User: The target is a TIGR02391 family protein from Streptomyces.

Target sequence: MPSQSENFRQLSLDGRDLAKDPQGVTRFEARQRLSGPLHPALEDTVRTNFDLGDYETACFAAMKAVEVAVRDASGLDNSLVGVKLMRVAFAPHQNGKAGGPLADAGAEGGEQEAASALFAGAIGAYKNPASHRTVDFDDPIEAAEIIHFADLLLRQVERAKDRQAATTT

Starting minibinder sequence: MEIDSVEVYARKVEGVYYFSLIIRRKGKEHVVAVEVDDSIRILGSNAPEEIEEYALEIVREILQ

Predicted complex (target, then binder):
């Protein structure tokens, strides 16, 4: 739902102009999907590259923002990157063994494992060089979906940070 | 200057305004991304200078 408290303005498009640029219709639809606010980490580089039509750069930057947010929130070392960072940051708490800094100790083990798998899978699928095989970077709609996915993950990181703050002495 | 259309997307996040202006001229799409806090700054653009200046003028009008 668009924010009605913000100074959002959109001028109408000329219908004849859209008919002359069929890819323009798809870009317009993709921009509409991302027209609301995103997590602040996505509003500079990611949004700018998406608007410019550099979808590969935008999607990679979005997942890099997730990785940076996880590292910053977890306090883990720069030697941990990518999927490994996710697995360490969200490692489930088990039977007297402390888990990762971002794992929710109050959640059931299955939920903790799901969070670990979610972050590891997202980074593995969308930040790695192999992502060219799983993503159509000529499709602005798919790019918008990946950016929204990064936005969702960043909100989960914020929830993890809130849990840390609530338990910090 | 003959402008076919202008799309403006504006968001305010943590006190900073972000604008994406998609300006079409002679069937060609130009994008200007603008950030506004204490100053107005172009974050990215594929537009010629005259279109960038037009985009900044729109942003200034929207803000005041």
């Amino acid at each position: 739902m668009p924010s009605q408290s913000e100074n959002f303005r959109q001028l109408s498009l000329d219908g004849r102009d859209l008919a002359k640029d069929p890819q323009g219709v798809t870009r317009f639809e993709a921009r509409q999907r991302l027209s609301g606010p995103l997590h602040p980490a996505l509003e500079d580089t990611v949004r700018t590259n998406f608007d410019l039509g550099d979808y590969e750069t935008a999607c990679f930057a979005a997942m890099k923002a997730v990785e940076v947010a996880v590292r910053d929130a977890s306090g883990l070392d720069n030697s941990l990157v990518g999927v490994k960072l996710m697995r360490v940051a969200f490692a489930p708490h088990q039977n007297g063994k402390a888990g990762g800094p971002l794992a929710d100790a109050g959640a059931e083990g299955g939920e903790q494992e799901a969070a670990s798998a979610l972050f590891a899978g997202a980074i593995g699928a969308y930040k790695n060089p192999a992502s060219h095989r799983t993503v159509d970077f000529d499709d602005p709609i798919e790019a918008a979906e990946i950016i929204h996915f990064a936005d969702l993950l960043l909100r989960q990181v914020e929830r993890a940070k809130d849990r840390q703050a609530a338990t910090t002495t | 200057m003959e402008i076919d259309s202008v799309e403006v997307y504006a968001r305010k996040v943590e006190g900073v305004y972000y604008f994406s202006l998609i300006i079409r001229r002679k069937g060609k799409e130009h994008v200007v991304a603008v950030e506004v806090d204490d100053s107005i700054r172009i974050l990215g653009s594929n537009a010629p200078e005259e279109i960038e200046e037009y985009a900044l003028e729109i942003v200034r009008e929207i803000l005041q």

Advisor: Every structure and outcome here is predicted, and none comes from a measurement.

User: Binder L43, on strand 4, only grazes target D44 and T48. What's the verdict on L43Y?

Advisor: Unfavourable, with weaker predicted binding. Y43 cannot be placed reliably, so its contacts offer no explanation. The starting design remains the parent sequence, the best so far and the basis for each comparison.

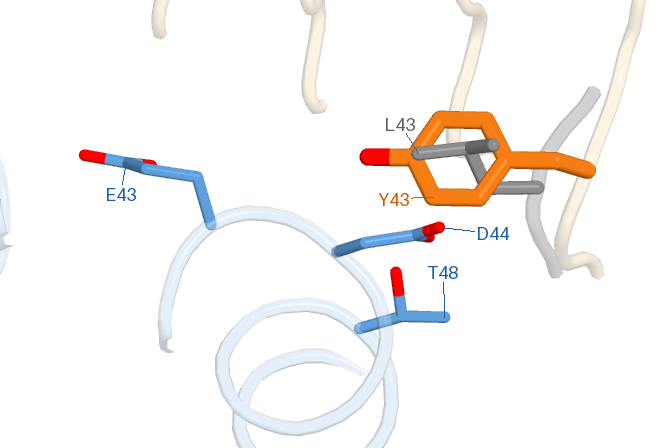
Binder substitution L43Y, with the old side chain in gray, the new one in orange and target E43, D44 and T48 in blue. The close-ups each come from a single predicted structure, whose polar contacts are dashed; the text follows the consensus of the predictions, so the two can differ.

User: Binder I22, on strand 2, rests against target R31. How does the I22F mutant fare against the parent sequence?

Advisor: It is predicted to fare far better. F22 keeps the contact with target R31 and also reaches target D51, probably because the broad ring fills the space between them more fully. Elsewhere, binder E7 gains a salt bridge to target R31, while binder E29 loses one to target R27. I22F joins the parent sequence.

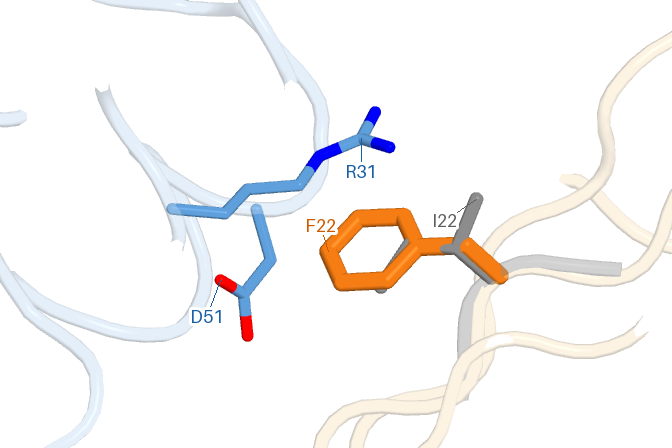
Binder substitution I22F beside target R31 and D51.

User: Binder L43 now lies against target D44. Would you expect L43I to destabilise the complex?

Advisor: Yes, the complex is likely destabilised. I43 still touches target D44, and binder Y9 adds packing against target Q32, so the contacts don't account for the decline. Isoleucine branches closer to the backbone and may simply fit less well. L43 stays.

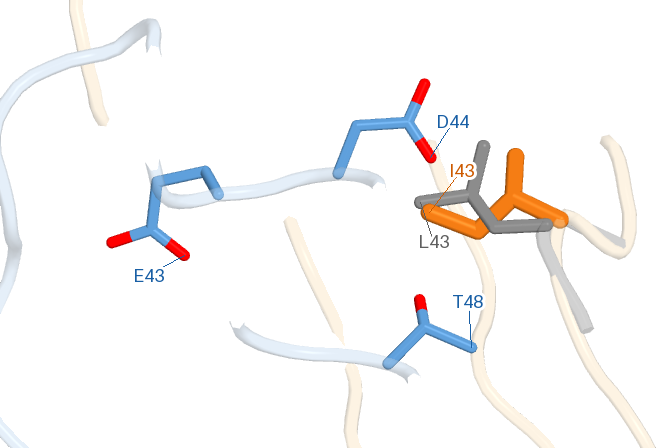
L43I near target E43, D44 and T48, with the old binder overlaid on the new pose.

User: Binder A10, on strand 1, has no lasting contact with the target. Quick check on A10K: gain, loss, or wash?

Advisor: A predicted gain. K10 packs against target E6, and their backbones share a hydrogen bond, as paired strands do. A long, positive side chain beside a glutamate plausibly helps hold this stretch against the target's strand. A10K is carried forward with I22F.

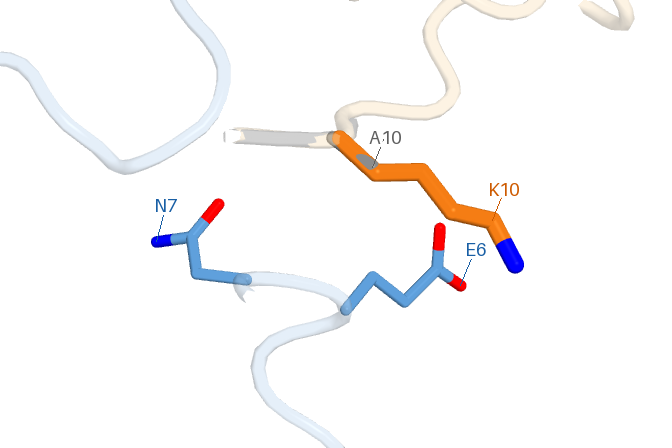
A10K near target E6 and N7, with the old binder overlaid on the new pose.

User: Binder E7, on strand 1, touches target R9 and F28 and forms a salt bridge with target R31. Judge the E7P mutant: does binding drop?

Advisor: Yes, predicted binding drops. P7 loses those contacts and merely brushes target Q10. Proline has little reach, restricts the backbone and lacks an amide hydrogen, so it probably costs both packing and regular strand geometry. The parent sequence keeps E7.

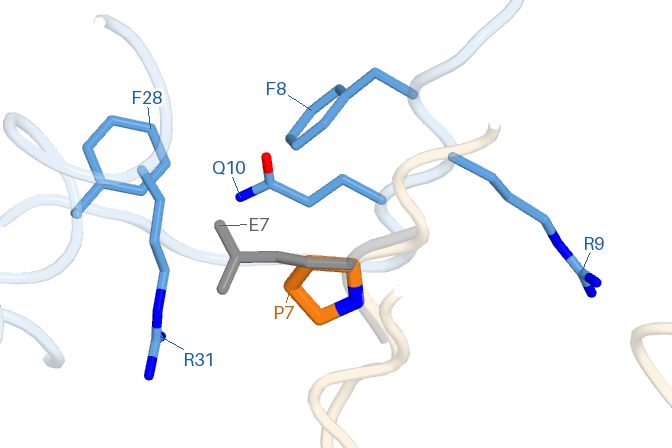
Binder substitution E7P with target R9, Q10, F28 and R31.

User: Binder V13, on strand 1, nestles against target P37, P40 and E43. What's the verdict on V13W?

Advisor: Strongly unfavourable, with much weaker predicted binding. Of those three target residues, W13 touches only P40. Binder E14 also loses its contact with target P40, and binder E35 is no longer near target D44. The indole seems too bulky for a spot that suits valine, and may push this part of the binder away. V13 stays.

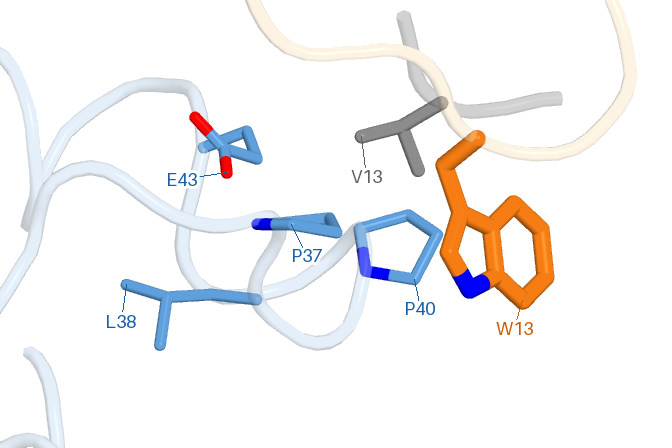
Binder substitution V13W with target P37, L38, P40 and E43.

User: Binder V31, on strand 3, sits against target D51 and L52. How does V31E compare with the parent sequence?

Advisor: It fares far worse in the predictions. The placement of E31 is uncertain, so any reason is tentative. A carboxylate would be a poor neighbour for both the acidic D51 and the hydrophobic L52 of the target, whereas valine can pack there without burying a charge. V31 is retained.

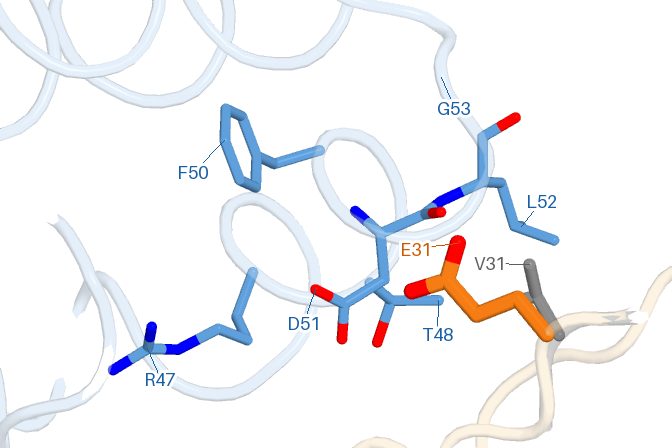
V31E near target T48, D51 and L52, with the mutant overlaid on the parent's pose.

User: Binder K10 has packing and a backbone hydrogen bond with target E6. Would you expect K10L to destabilise the complex?

Advisor: Yes, a less stable complex is expected. L10 only skims target E6, N7 and F8, without the hydrogen bond, and binder R24 comes close to the similarly charged target R27. Leucine and alanine have the same backbone groups as lysine, yet neither holds the pairing, which suggests that lysine's charge or reach matters. K10 stays.

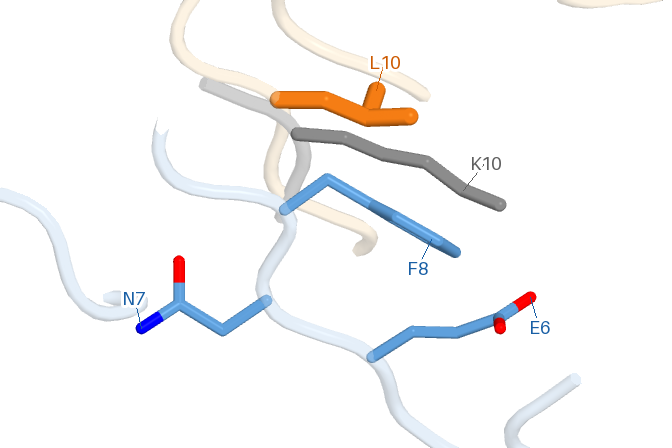
Binder substitution K10L alongside target E6, N7 and F8.

User: Binder E29, on strand 3, forms a salt bridge with target R31. Is E29D a gain, a loss, or a wash?

Advisor: A large predicted loss. D29 makes no persistent contact with the target. Aspartate keeps the charge but is one methylene shorter, apparently leaving target R31 out of range. Even a conservative substitution can be costly when a charge pair depends on length. The parent sequence keeps E29.

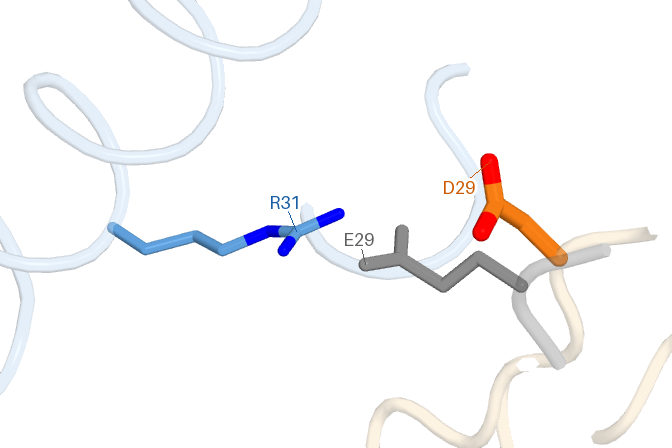
Binder substitution E29D and target R31.

User: Binder Y18, on strand 2, leans on target E43. Judge the Y18L mutant: does binding drop?

Advisor: Yes, modelled binding drops. L18 still touches target E43, but binder Y9 loses its packing against target R31, as does binder R11 against target S35 and G36. Binder R24 gains a salt bridge to target D21 while nearing the positive target R27. The tyrosine ring may help support neighbouring strand 1 against the target. Y18 stays.

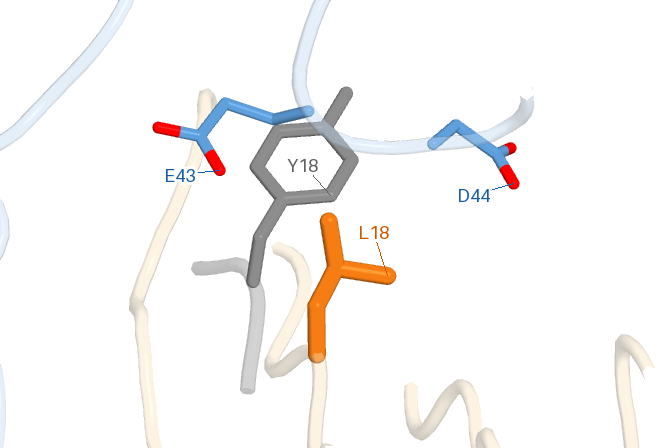
Binder substitution Y18L with target E43 and D44.

User: Binder E35, on strand 3, lies near target D44, which shares its charge. What's the verdict on E35K?

Advisor: Favourable: predicted binding improves. K35 packs against target D44 and forms a salt bridge with it, so the likely benefit is that repulsion becomes attraction. Binder Y18 also gains a hydrogen bond to that aspartate, although binder R24 sits close to target R27. E35K joins I22F and A10K in the parent sequence.

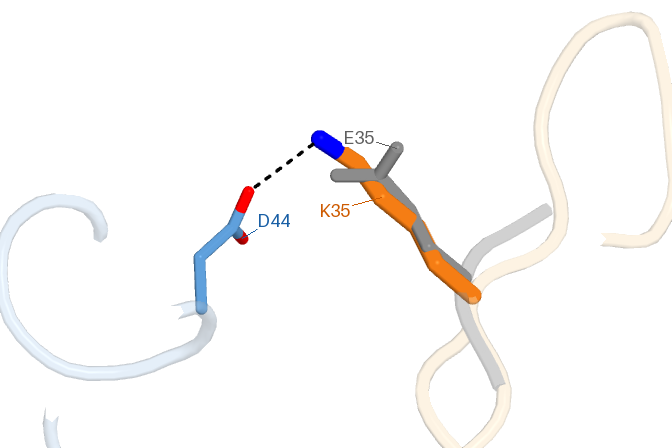
Binder substitution E35K and target D44.

User: Binder E7 still touches target R9 and F28 and pairs with target R31. How does the E7L mutant fare?

Advisor: About equally, by prediction. L7 keeps the packing against target R9 and F28 but gives up the salt bridge. Taken with E7P, this suggests that packing and a regular strand matter more here than charge, though better hydrophobic contact could be offsetting the lost pair. E7 is kept.

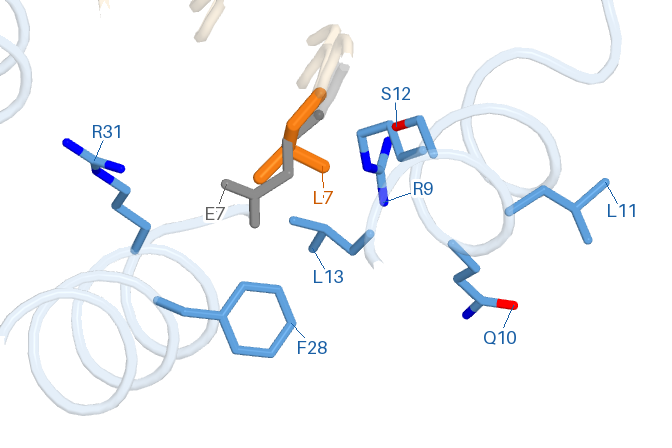
Binder substitution E7L with target R9, F28, R31 and nearby residues.

User: Binder K12, on strand 1, shares a backbone hydrogen bond with target Q4. Would you expect K12R to destabilise the complex?

Advisor: No, stability likely stays about the same. R12 lacks that bond and only grazes target P37. The backbone bonds from binder V6 and V8 to target Q10 and F8 also disappear, along with binder Y9's contact with target N7. The contacts don't explain why this costs so little. The parent sequence is unchanged.

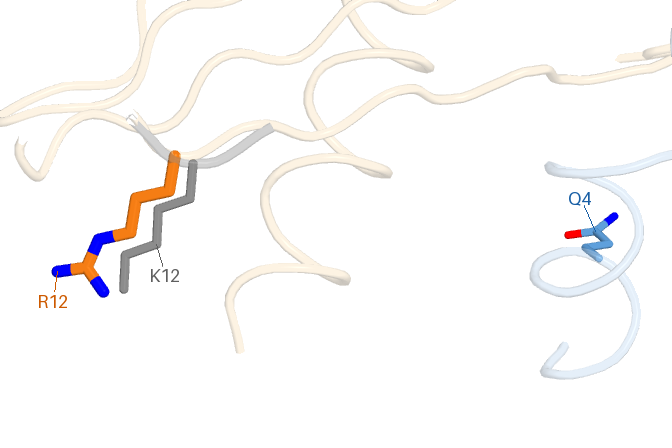
Binder substitution K12R and target Q4.

User: Binder S5, on strand 1, makes only glancing contact with target Q10, L11 and S12. Quick check on S5H: gain, loss, or wash?

Advisor: A predicted wash. H5 settles against target S12, but binder V6 and V8 lose their backbone bonds to target Q10 and F8, and binder Y9 parts from target N7. These changes may cancel, or may each count for little. S5 stays.

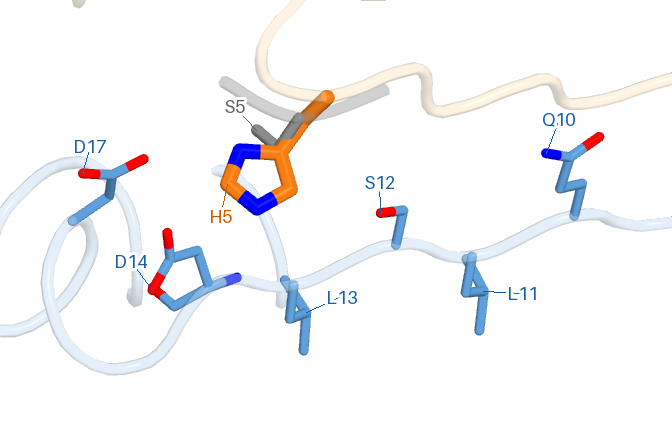
Binder substitution S5H with target Q10, L11, S12 and nearby residues.

User: Binder K12 has its backbone bond to target Q4 in the parent sequence. Judge the K12S mutant: does binding drop?

Advisor: No, computed binding holds steady. Binder S12 loses that bond and just brushes target P37. Binder V6 loses its bond to target Q10, while binder R24 moves clear of target R27. With lysine, arginine and serine performing alike, neither length nor charge seems important here. K12 remains.

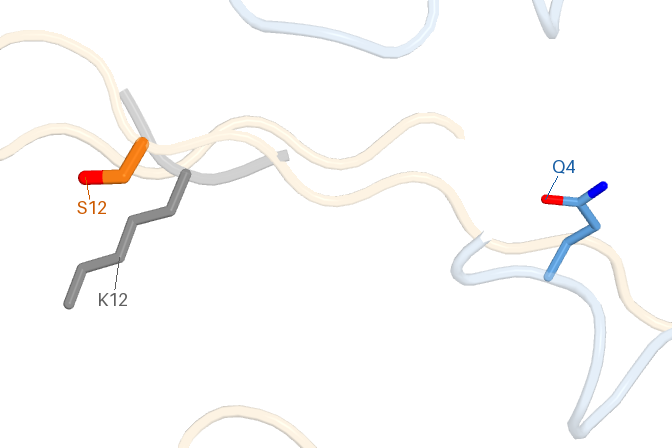
Binder substitution K12S and target Q4.

User: Binder S5 still lightly touches target Q10, L11 and S12. What's the verdict on S5D?

Advisor: Neutral, with predicted binding essentially unchanged. D5 forms a salt bridge with target R16, and binder R24 is no longer close to target R27. A charge pair at the edge of an interface may only just repay the cost of shedding water. S5 is kept.

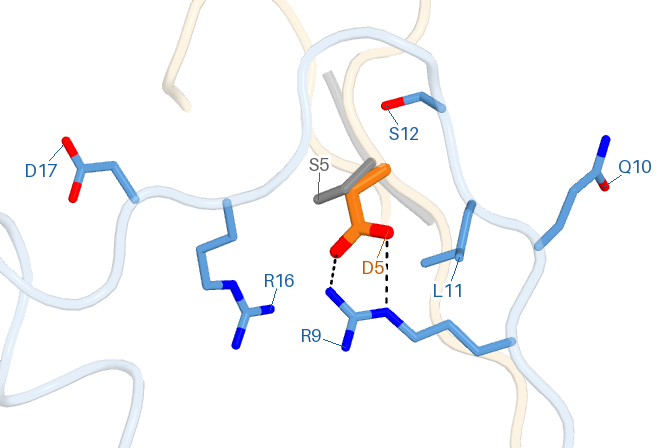
Binder substitution S5D with target Q10, L11, S12 and R16.

User: Which design ranks highest overall?

Advisor: The one carrying A10K, I22F and E35K, which is predicted to bind far better than the starting design and has a confidently modelled interface.

Its sequence: MEIDSVEVYKRKVEGVYYFSLFIRRKGKEHVVAVKVDDSIRILGSNAPEEIEEYALEIVREILQ

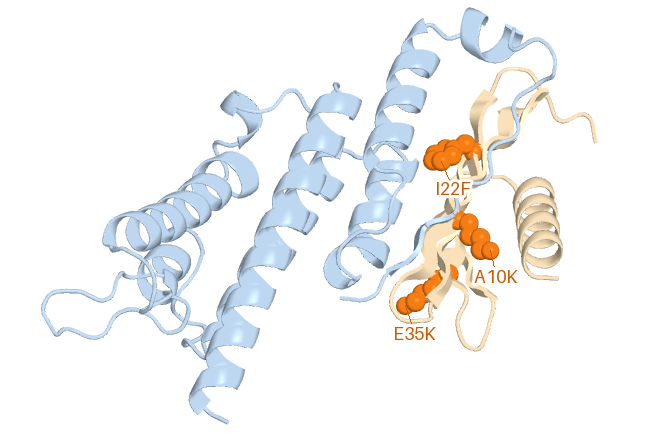
The whole final complex, with the target in pale blue, the binder in pale orange and the side chains from A10K, I22F and E35K as orange spheres.

User: What does this target want from a binder?

Advisor: The predictions favour a binder strand that pairs with the target's N-terminal stretch, with backbone bonds from binder V6, V8, K10 and K12 to target Q10, F8, E6 and Q4. Lysine is preferred at binder position 10, where it also forms a salt bridge with target E6 in the final design. Binder positions 5 and 12 tolerate the substitutions tried, and position 7 accepts glutamate or leucine.

Against the target's helices, they favour an aromatic ring at binder position 22, spanning target R31 and D51, along with tyrosine at 18 and compact valines at 13 and 31. Charges do best when they are complementary and within reach, as with binder E29 at target R31 and binder K35 at target D44.

In the binder, the predictions argue most strongly against tryptophan's bulk at 13, a shortened acid at 29 and a negative charge at 31. They also disfavour proline at 7, leucine at 10 or 18, and tyrosine or isoleucine in place of L43.